Nanobody mutants against a bacterial DUF1349 domain-containing protein

Target, the DUF1349 domain-containing protein: MMLKKIPFAALIAAMCLPALASAQDPGNSVSIALPGISFTRSLNGAGENTKVSGSKLTLTSAAKRDNFRDPNGKLSNNTAPVLLAAVDNKKPFTLTARVTPTFLETYDAGALYIWVRDDLWLKMAMEMDERRRTRMVTVRTTGTSDDNNHEVISERGVHMKISSDTQTVGFYFSLDNQTWQLIRLFRNEYPEKIWLGVSAQSPLGNGTSATFEDVSLTQTSVADFRLGK

Starting nanobody, numbered sequentially along the chain: QLQLVESGGGLVQPGGSLRLSCEASGSVSSIEVTAWYRQAPGKQRELVAWILSDGILAYADSVKGRFTISRDNAKNTVYLQMNSLRPEDTAIYYCAAQSLTDKEGTFHWGKGTPVTVSS

A model of the two together, with the target as the first chain:
């Protein structure tokens, strides 16, 4: 039972219900389990828009959904569906998945996330860009979003990896699940409790989906942050 | 090599129904997604509905509850059943598909089938 950190008032209010997971947890509670990960939180209706078939998860985004906090400060969208699993950030972690978005309109994407709160999150996405090419995109949001376009990729799906040894975070992609390309390396300055997860988005379109396969979250790190292995 | 032919468009009164068909031929064995788009005069093309090879499907908000997408694998045909039609549904409707052998971001398109909703 998780009673040590539950406020007294919250415990009294929930006396006949299961203990609340946490008053600070993002979104709504879900229970979606795959062989390699258990998702327990749902942002923006993700839980209701998820289908699982064996170890394959397909997440559907409604029209006009995105997470982006414009650097000019005038637009902040936290509307994309995201499924999240809790991570103890005092330990290493690695999230991997094969991500296969369905690209129907510009900016449609499938993504992996680090989530802390509405103004502190990161995504690594396979995304259709403004010229209708598909590519890796990363967004690091600390108040506002730092958006970066990376390699154009012609394959339908890509393997993605987020790994941390508690000090460093690396973002990687691979076409064959053996050779990993480093695309971002940065300091892990995030709180002790964070979330990692998956998302689909259709910022300009009328919706899309993304499929996530072989999703694995472990509390281990890669040994070599340059090679991603 | 993948070719798509739409049919079933026409003139219909508001509140009426039409069923569009998109028949695929040629290299059909690896189709992963089939989608219906529409384009009204002077407007950008918009996605209406799509269906994945495993049966996962979805709709634009503007047509939910009125349109139904379905697939007949034996005929290599995807249907769009359009009920409760409104004048704003007037457009040329296009079928589009991608297969496993396509480069990412590439769709095969039909020529379109016009739909007019008018009294």
């Amino acid at each position: 039972m998780m009673l040590k950190k539950i406020p007294f008032a919250a415990l009294i209010a929930a006396m006949c219900l299961p203990a609340l997971a946490s008053a600070q947890d993002p979104g709504n509670s879900v229970s979606i389990a795959l062989p390699g990960i258990s998702f327990t939180r749902s942002l923006n209706g993700a839980g209701e828009n998820t289908k699982v078939s064996g170890s394959k998860l397909t997440l559907t985004s409604a029209a006009k959904r995105d997470n982006f906090r414009d650097p000019n400060g005038k637009l902040s969208n936290n509307t994309a569906p995201v499924l999240l699993a809790a991570v103890d950030n005092k330990k290493p972690f690695t999230l991997t998945a094969r991500v296969t978005p369905t690209f129907l309109e510009t900016y449609d994407a499938g993504a992996l996330y680090i989530w802390v709160r509405d103004d502190l999150w990161l995504k690594m996405a396979m995304e259709m860009d403004e010229r209708r090419r598909t590519r890796m995109v990363t967004v690091r949001t600390t108040g506002t979003s730092d958006d970066n376009n990376h390699e154009v990729i012609s394959e339908r799906g890509v393997h993605m990896k987020i790994s941390s040894d508690t000090q460093t975070v690396g973002f990687y992609f691979s076409l064959d699940n053996q050779t990993w390309q480093l695309i971002r390396l940065f300091r892990n300055e995030y709180p002790e409790k964070i979330w990692l997860g998956v998302s689909a988005q259709s910022p300009l379109g009328n919706g899309t989906s993304a499929t996530f396969e072989d999703v694995s979250l472990t509390q281990t790190s890669v040994a070599d942050f340059r090679l991603g292995k | 090599q993948l070719q798509l032919v739409e049919s079933g468009g026409g003139l219909v009164q508001p509140g009426g129904s039409l069923r569009l068909s998109c028949e695929a031929s040629g290299s059909v064995s690896s189709i992963e997604v089939t989608a219906w788009y529409r384009q009204a005069p002077g407007k950008q093309r918009e996605l209406v509905a799509w269906i994945l090879s495993d049966g996962i499907l979805a709709y634009a908000d503007s047509v939910k509850g009125r349109f139904t997408i379905s697939r007949d694998n034996a005929k290599n045909t995807v249907y769009l059943q359009m009920n409760s039609l409104r004048p704003e549904d007037t457009a040329i409707y296009y079928c589009a598909a991608q297969s496993l052998t396509d480069k990412e971001g590439t769709f095969h398109w039909g020529k379109g089938t016009p739909v007019t909703v008018s009294s």

All structures and changes in binding here are computed predictions, not measurements.

The first mutant carries L52T in CDR2 of the starting nanobody, the initial template, and its predicted binding is reduced. The leucine only grazes target T58, T102 and S209. The threonine mutant cannot be placed on the target with confidence, so the cause is unclear.

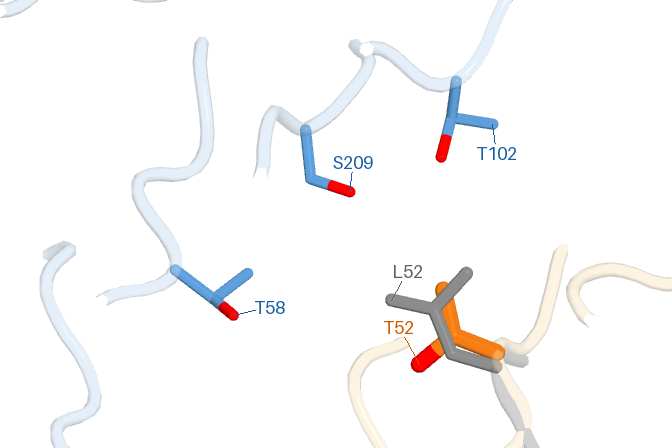
L52T near target T58, T102 and S209, with the old side chain gray, the new one orange and target residues blue. Dashes in these pictures mark polar contacts in a single prediction; only those that persist from model to model count as bonds in the text.

Q98Y, in CDR3, is expected to hurt binding. The glutamine lies against target R156 and hydrogen bonds to it. Tyrosine may be too bulky to do the same, though there is no reliable model of its complex.

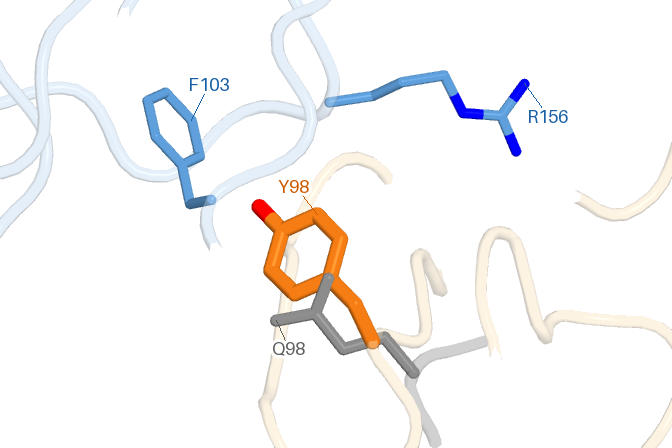
Q98Y with target F103 and R156.

With E32F, in CDR1, predicted binding is greatly improved. The glutamate forms a salt bridge with target R156, whereas phenylalanine packs against that arginine and target T100 and T102. Binder Q98 also gains a hydrogen bond to the backbone of target F103. A broad nonpolar ring seems to suit this patch better than a charge, perhaps because exposed salt bridges compete with water. This mutant becomes the template.

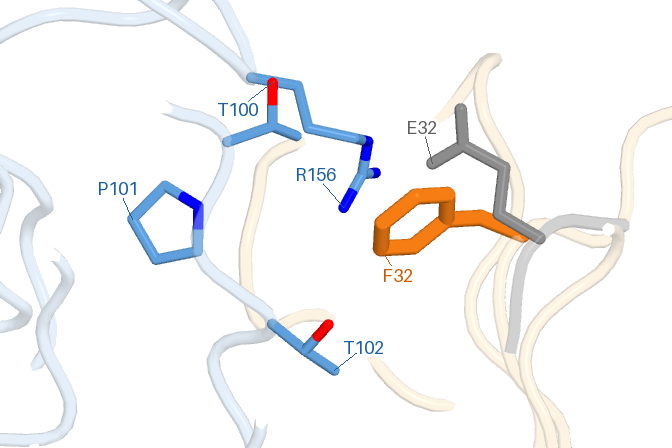
E32F with target T100, P101, T102 and R156.

G105Y, in CDR3, sharply reduces predicted binding. Glycine makes only marginal contact, while tyrosine lies against target F103, T134 and R156 and hydrogen bonds to the R156 backbone. Binder E104 loses its packing against those same residues, which suggests that the ring displaces its neighbour.

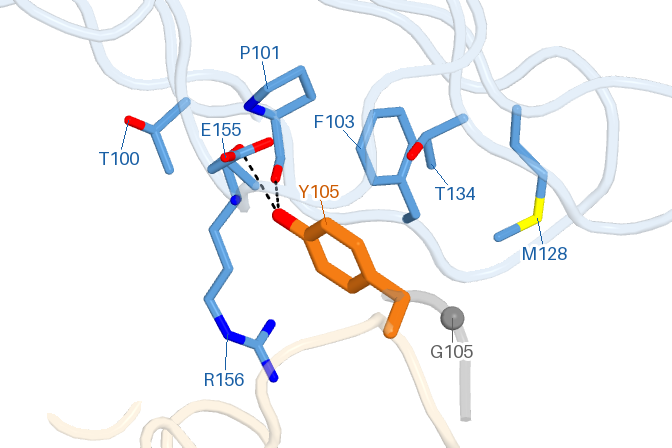
G105Y among target residues including F103, M128, T134 and R156.

E104Y, next door, is expected to help binding. Glutamate rests against target F103, T134 and S154 through R156, with a hydrogen bond to the E155 backbone. Tyrosine instead meets target R133 and V152 through S154, and its backbone hydrogen bonds to that of S154. The ring may cover this surface better, even though binder L52 loses its packing with target T102. The template now carries E32F and E104Y.

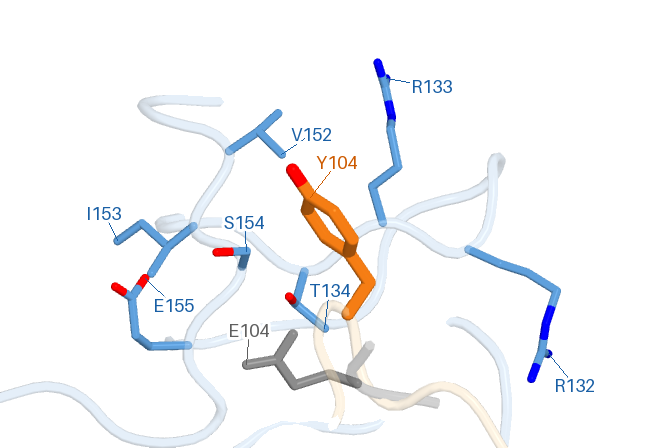
E104Y with target R132 through T134 and V152 through E155.

Predicted binding is much reduced by G105D. Glycine sits at the edge of contact with target F103, M128, T134 and R156, and aspartate merely brushes target R132, forming no salt bridge. Since tyrosine also fares badly here, the loop may need glycine's small size or backbone freedom.

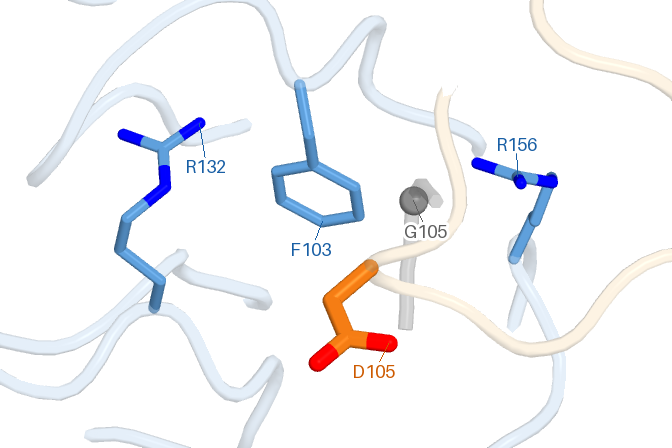
G105D with target F103, R132 and R156.

K103G, also in CDR3, reduces predicted binding. Lysine leans on target S154, and glycine keeps no lasting contact. Binder L100 picks up target R156, and Y104 picks up target F103 and M126. However, binder F32 leaves target T100 and T102, and W50 loses a hydrogen bond to target S209. An extra glycine may make the loop too flexible.

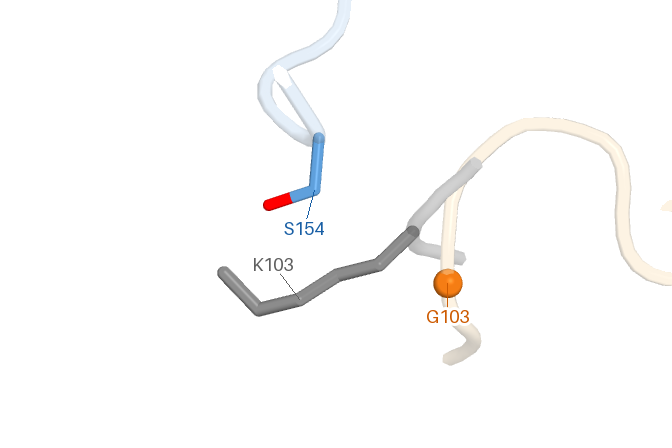
K103G with target S154.

Back in CDR1, F32H is expected to hurt. Histidine trades the phenylalanine's packing against target T100, T102 and R156 for a hydrogen bond to T102. Binder V33, L47 and W50 gain contacts, but the D54 salt bridge to target K56 disappears, along with hydrogen bonds to target R156 and S209. A smaller, polar ring appears to be a poorer match.

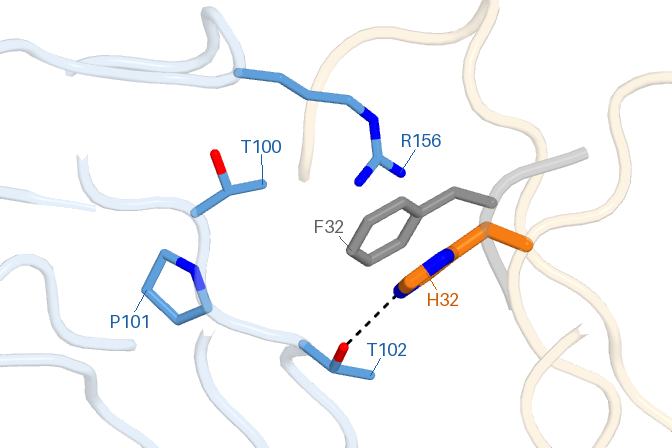
F32H with target T100, P101, T102 and R156.

For D102I, in CDR3, predicted binding is reduced. Both side chains only skim target S154 and R156, but the backbone of binder S99 loses its hydrogen bond to R156. The aspartate may therefore matter by shaping the loop.

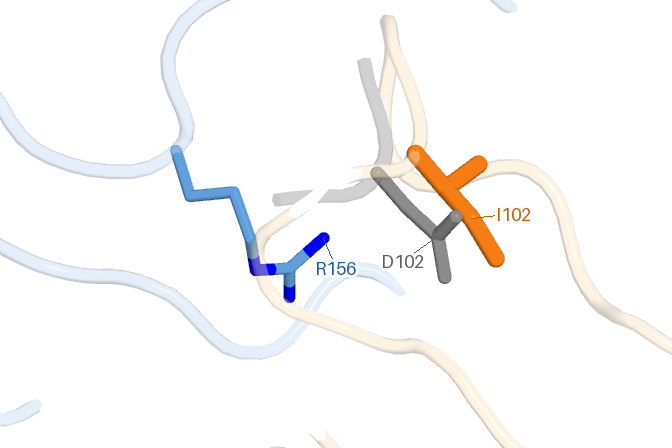
D102I with target R156.

F32L is expected to hurt binding badly. Leucine keeps contact with target R156 but not with T100 or T102. Elsewhere, binder V33 gains target L104 and W50 loses its bond to target S209. Hydrophobicity alone seems insufficient at position 32, where the reach and flat face of phenylalanine may count.

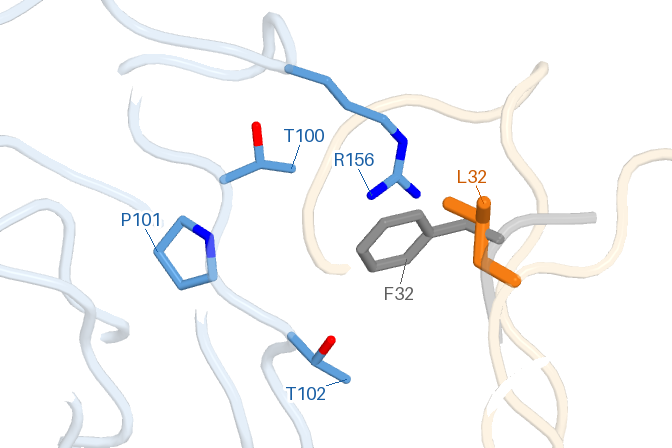
F32L with target T100, P101, T102 and R156.

With F32P, predicted binding is strongly reduced. The mutation removes the aromatic ring that covers target T100, T102 and R156, and no trustworthy complex emerges. Proline also restricts the backbone and could distort CDR1.

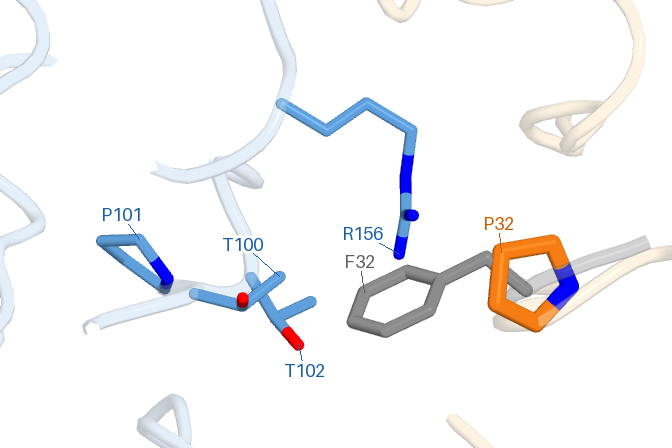
F32P with target T100, P101, T102 and R156.

F107L, in CDR3, leaves predicted binding essentially unchanged. Phenylalanine sits against target L104, while leucine hardly reaches it, and the bond from binder W50 to target S209 is lost. Neither contact appears decisive. The template keeps F107.

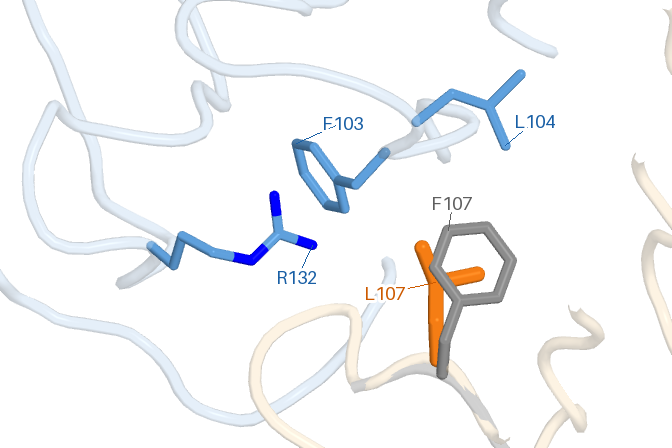
F107L with target F103, L104 and R132.

The mutation K103R is expected to hurt. Arginine retains both the positive charge and the packing against target S154. Binder W50 loses its bond to target S209, but F107L tolerates that loss, so the contacts do not explain this result.

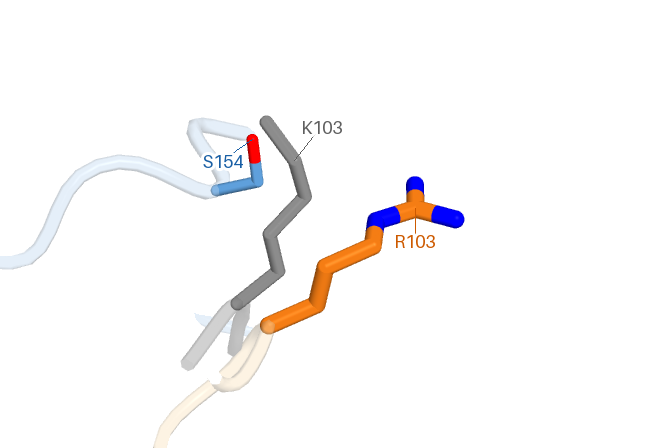
K103R with target S154.

A35F, in CDR1, greatly reduces predicted binding. Alanine lies just within reach of target L104, and the mutant has no dependable placement on the target. There is probably too little room for a ring.

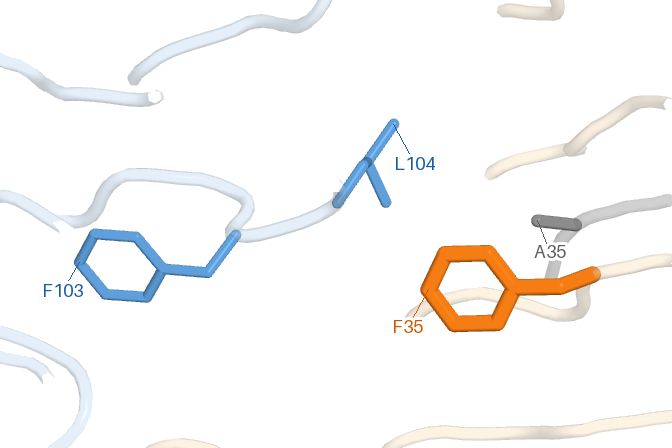
A35F with target F103 and L104.

In CDR2, W50S is expected to hurt severely. Tryptophan spans target T60, L104, G207 and T208 and hydrogen bonds to S209. The serine complex is too uncertain to interpret, but such a short side chain is unlikely to fill that space.

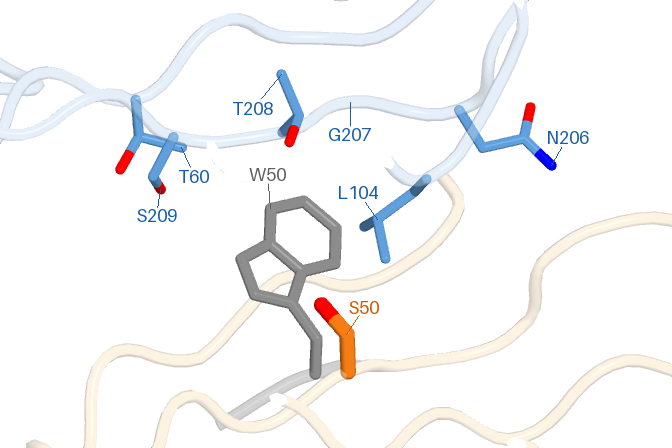
W50S with target T60, L104 and N206 through S209.

With A58G, in CDR2, predicted binding is improved. Alanine grazes target T60, and glycine makes no persistent contact, so the benefit is probably indirect, perhaps from letting the nanobody settle differently. Binder L52 now packs against target T102, binder L100 meets target R156, and Y104 hydrogen bonds to the backbone of target P101. In exchange, F32 leaves target T100 and T102, and W50 loses its bond to target S209. A58G joins the template.

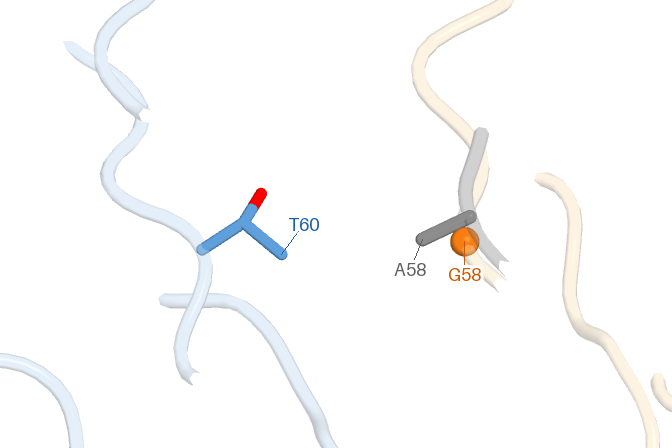
A58G with target T60.

Y104R reduces predicted binding. In this template, tyrosine contacts target P101, F103, M126 and S154 through R156, and hydrogen bonds to the P101 backbone. Arginine engages only S154, through packing and a backbone hydrogen bond, although binder F32 regains target T102. As with glutamate, a flexible charged side chain seems less suited to this partly nonpolar surface than tyrosine.

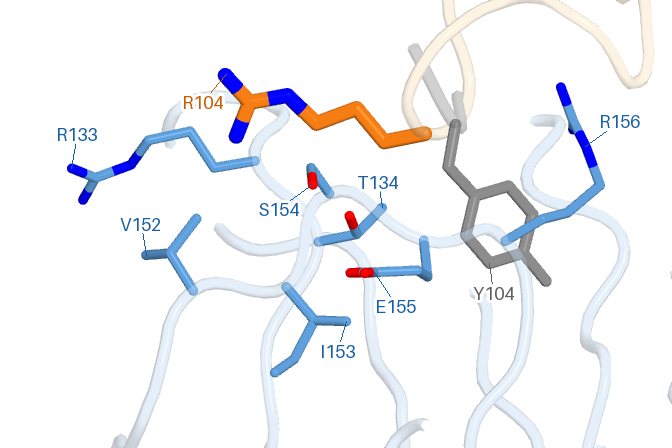
Y104R with target R133, T134 and V152 through R156.

The best design carries E32F, A58G and E104Y, and its predicted binding is greatly improved over the start, with a confidently modelled interface.

Final nanobody: QLQLVESGGGLVQPGGSLRLSCEASGSVSSIFVTAWYRQAPGKQRELVAWILSDGILGYADSVKGRFTISRDNAKNTVYLQMNSLRPEDTAIYYCAAQSLTDKYGTFHWGKGTPVTVSS

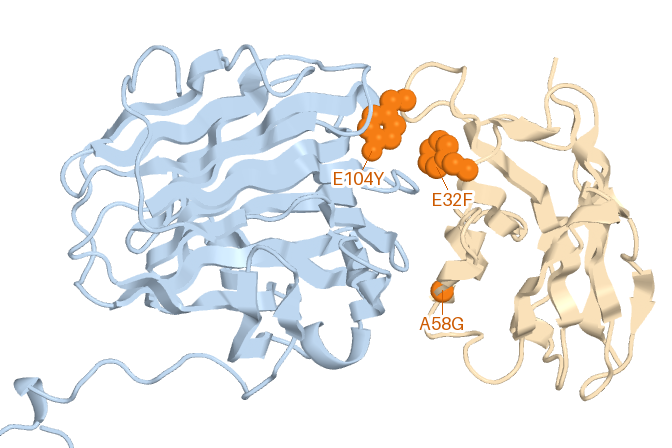
The final complex, with the target pale blue, the binder pale orange and the mutations E32F, A58G and E104Y as orange spheres.

Against this target, the predictions favor aromatic side chains at binder positions 32, 50 and 104. Phenylalanine at 32 lies against target R156 and outperforms glutamate, histidine, leucine and proline, though its threonine contacts do not persist in the final model. Tryptophan at 50 covers target T60, L104, G207 and T208. Tyrosine at 104 offers a ring to the surface around target F103 and M126, and also bonds to the target backbone.

Around these, the predictions favor keeping leucine at 52 against target T102, glutamine at 98 beside the backbone of target F103, and D102 and K103 in CDR3. The final model also pairs binder D54 with target K56, I56 with target K51 and T58, and framework Y37, L47 and A60 with the target loops bearing L104 and N206, although no mutant tests these positions.

Small residues are favored at the margins of contact: alanine at binder position 35 and glycine at 58 and 105. Position 107 tolerates leucine. The changes to avoid are added bulk at 35, 98 or 105, the charged side chains tried at 104 and 105, and loss of the large rings at 32 and 50.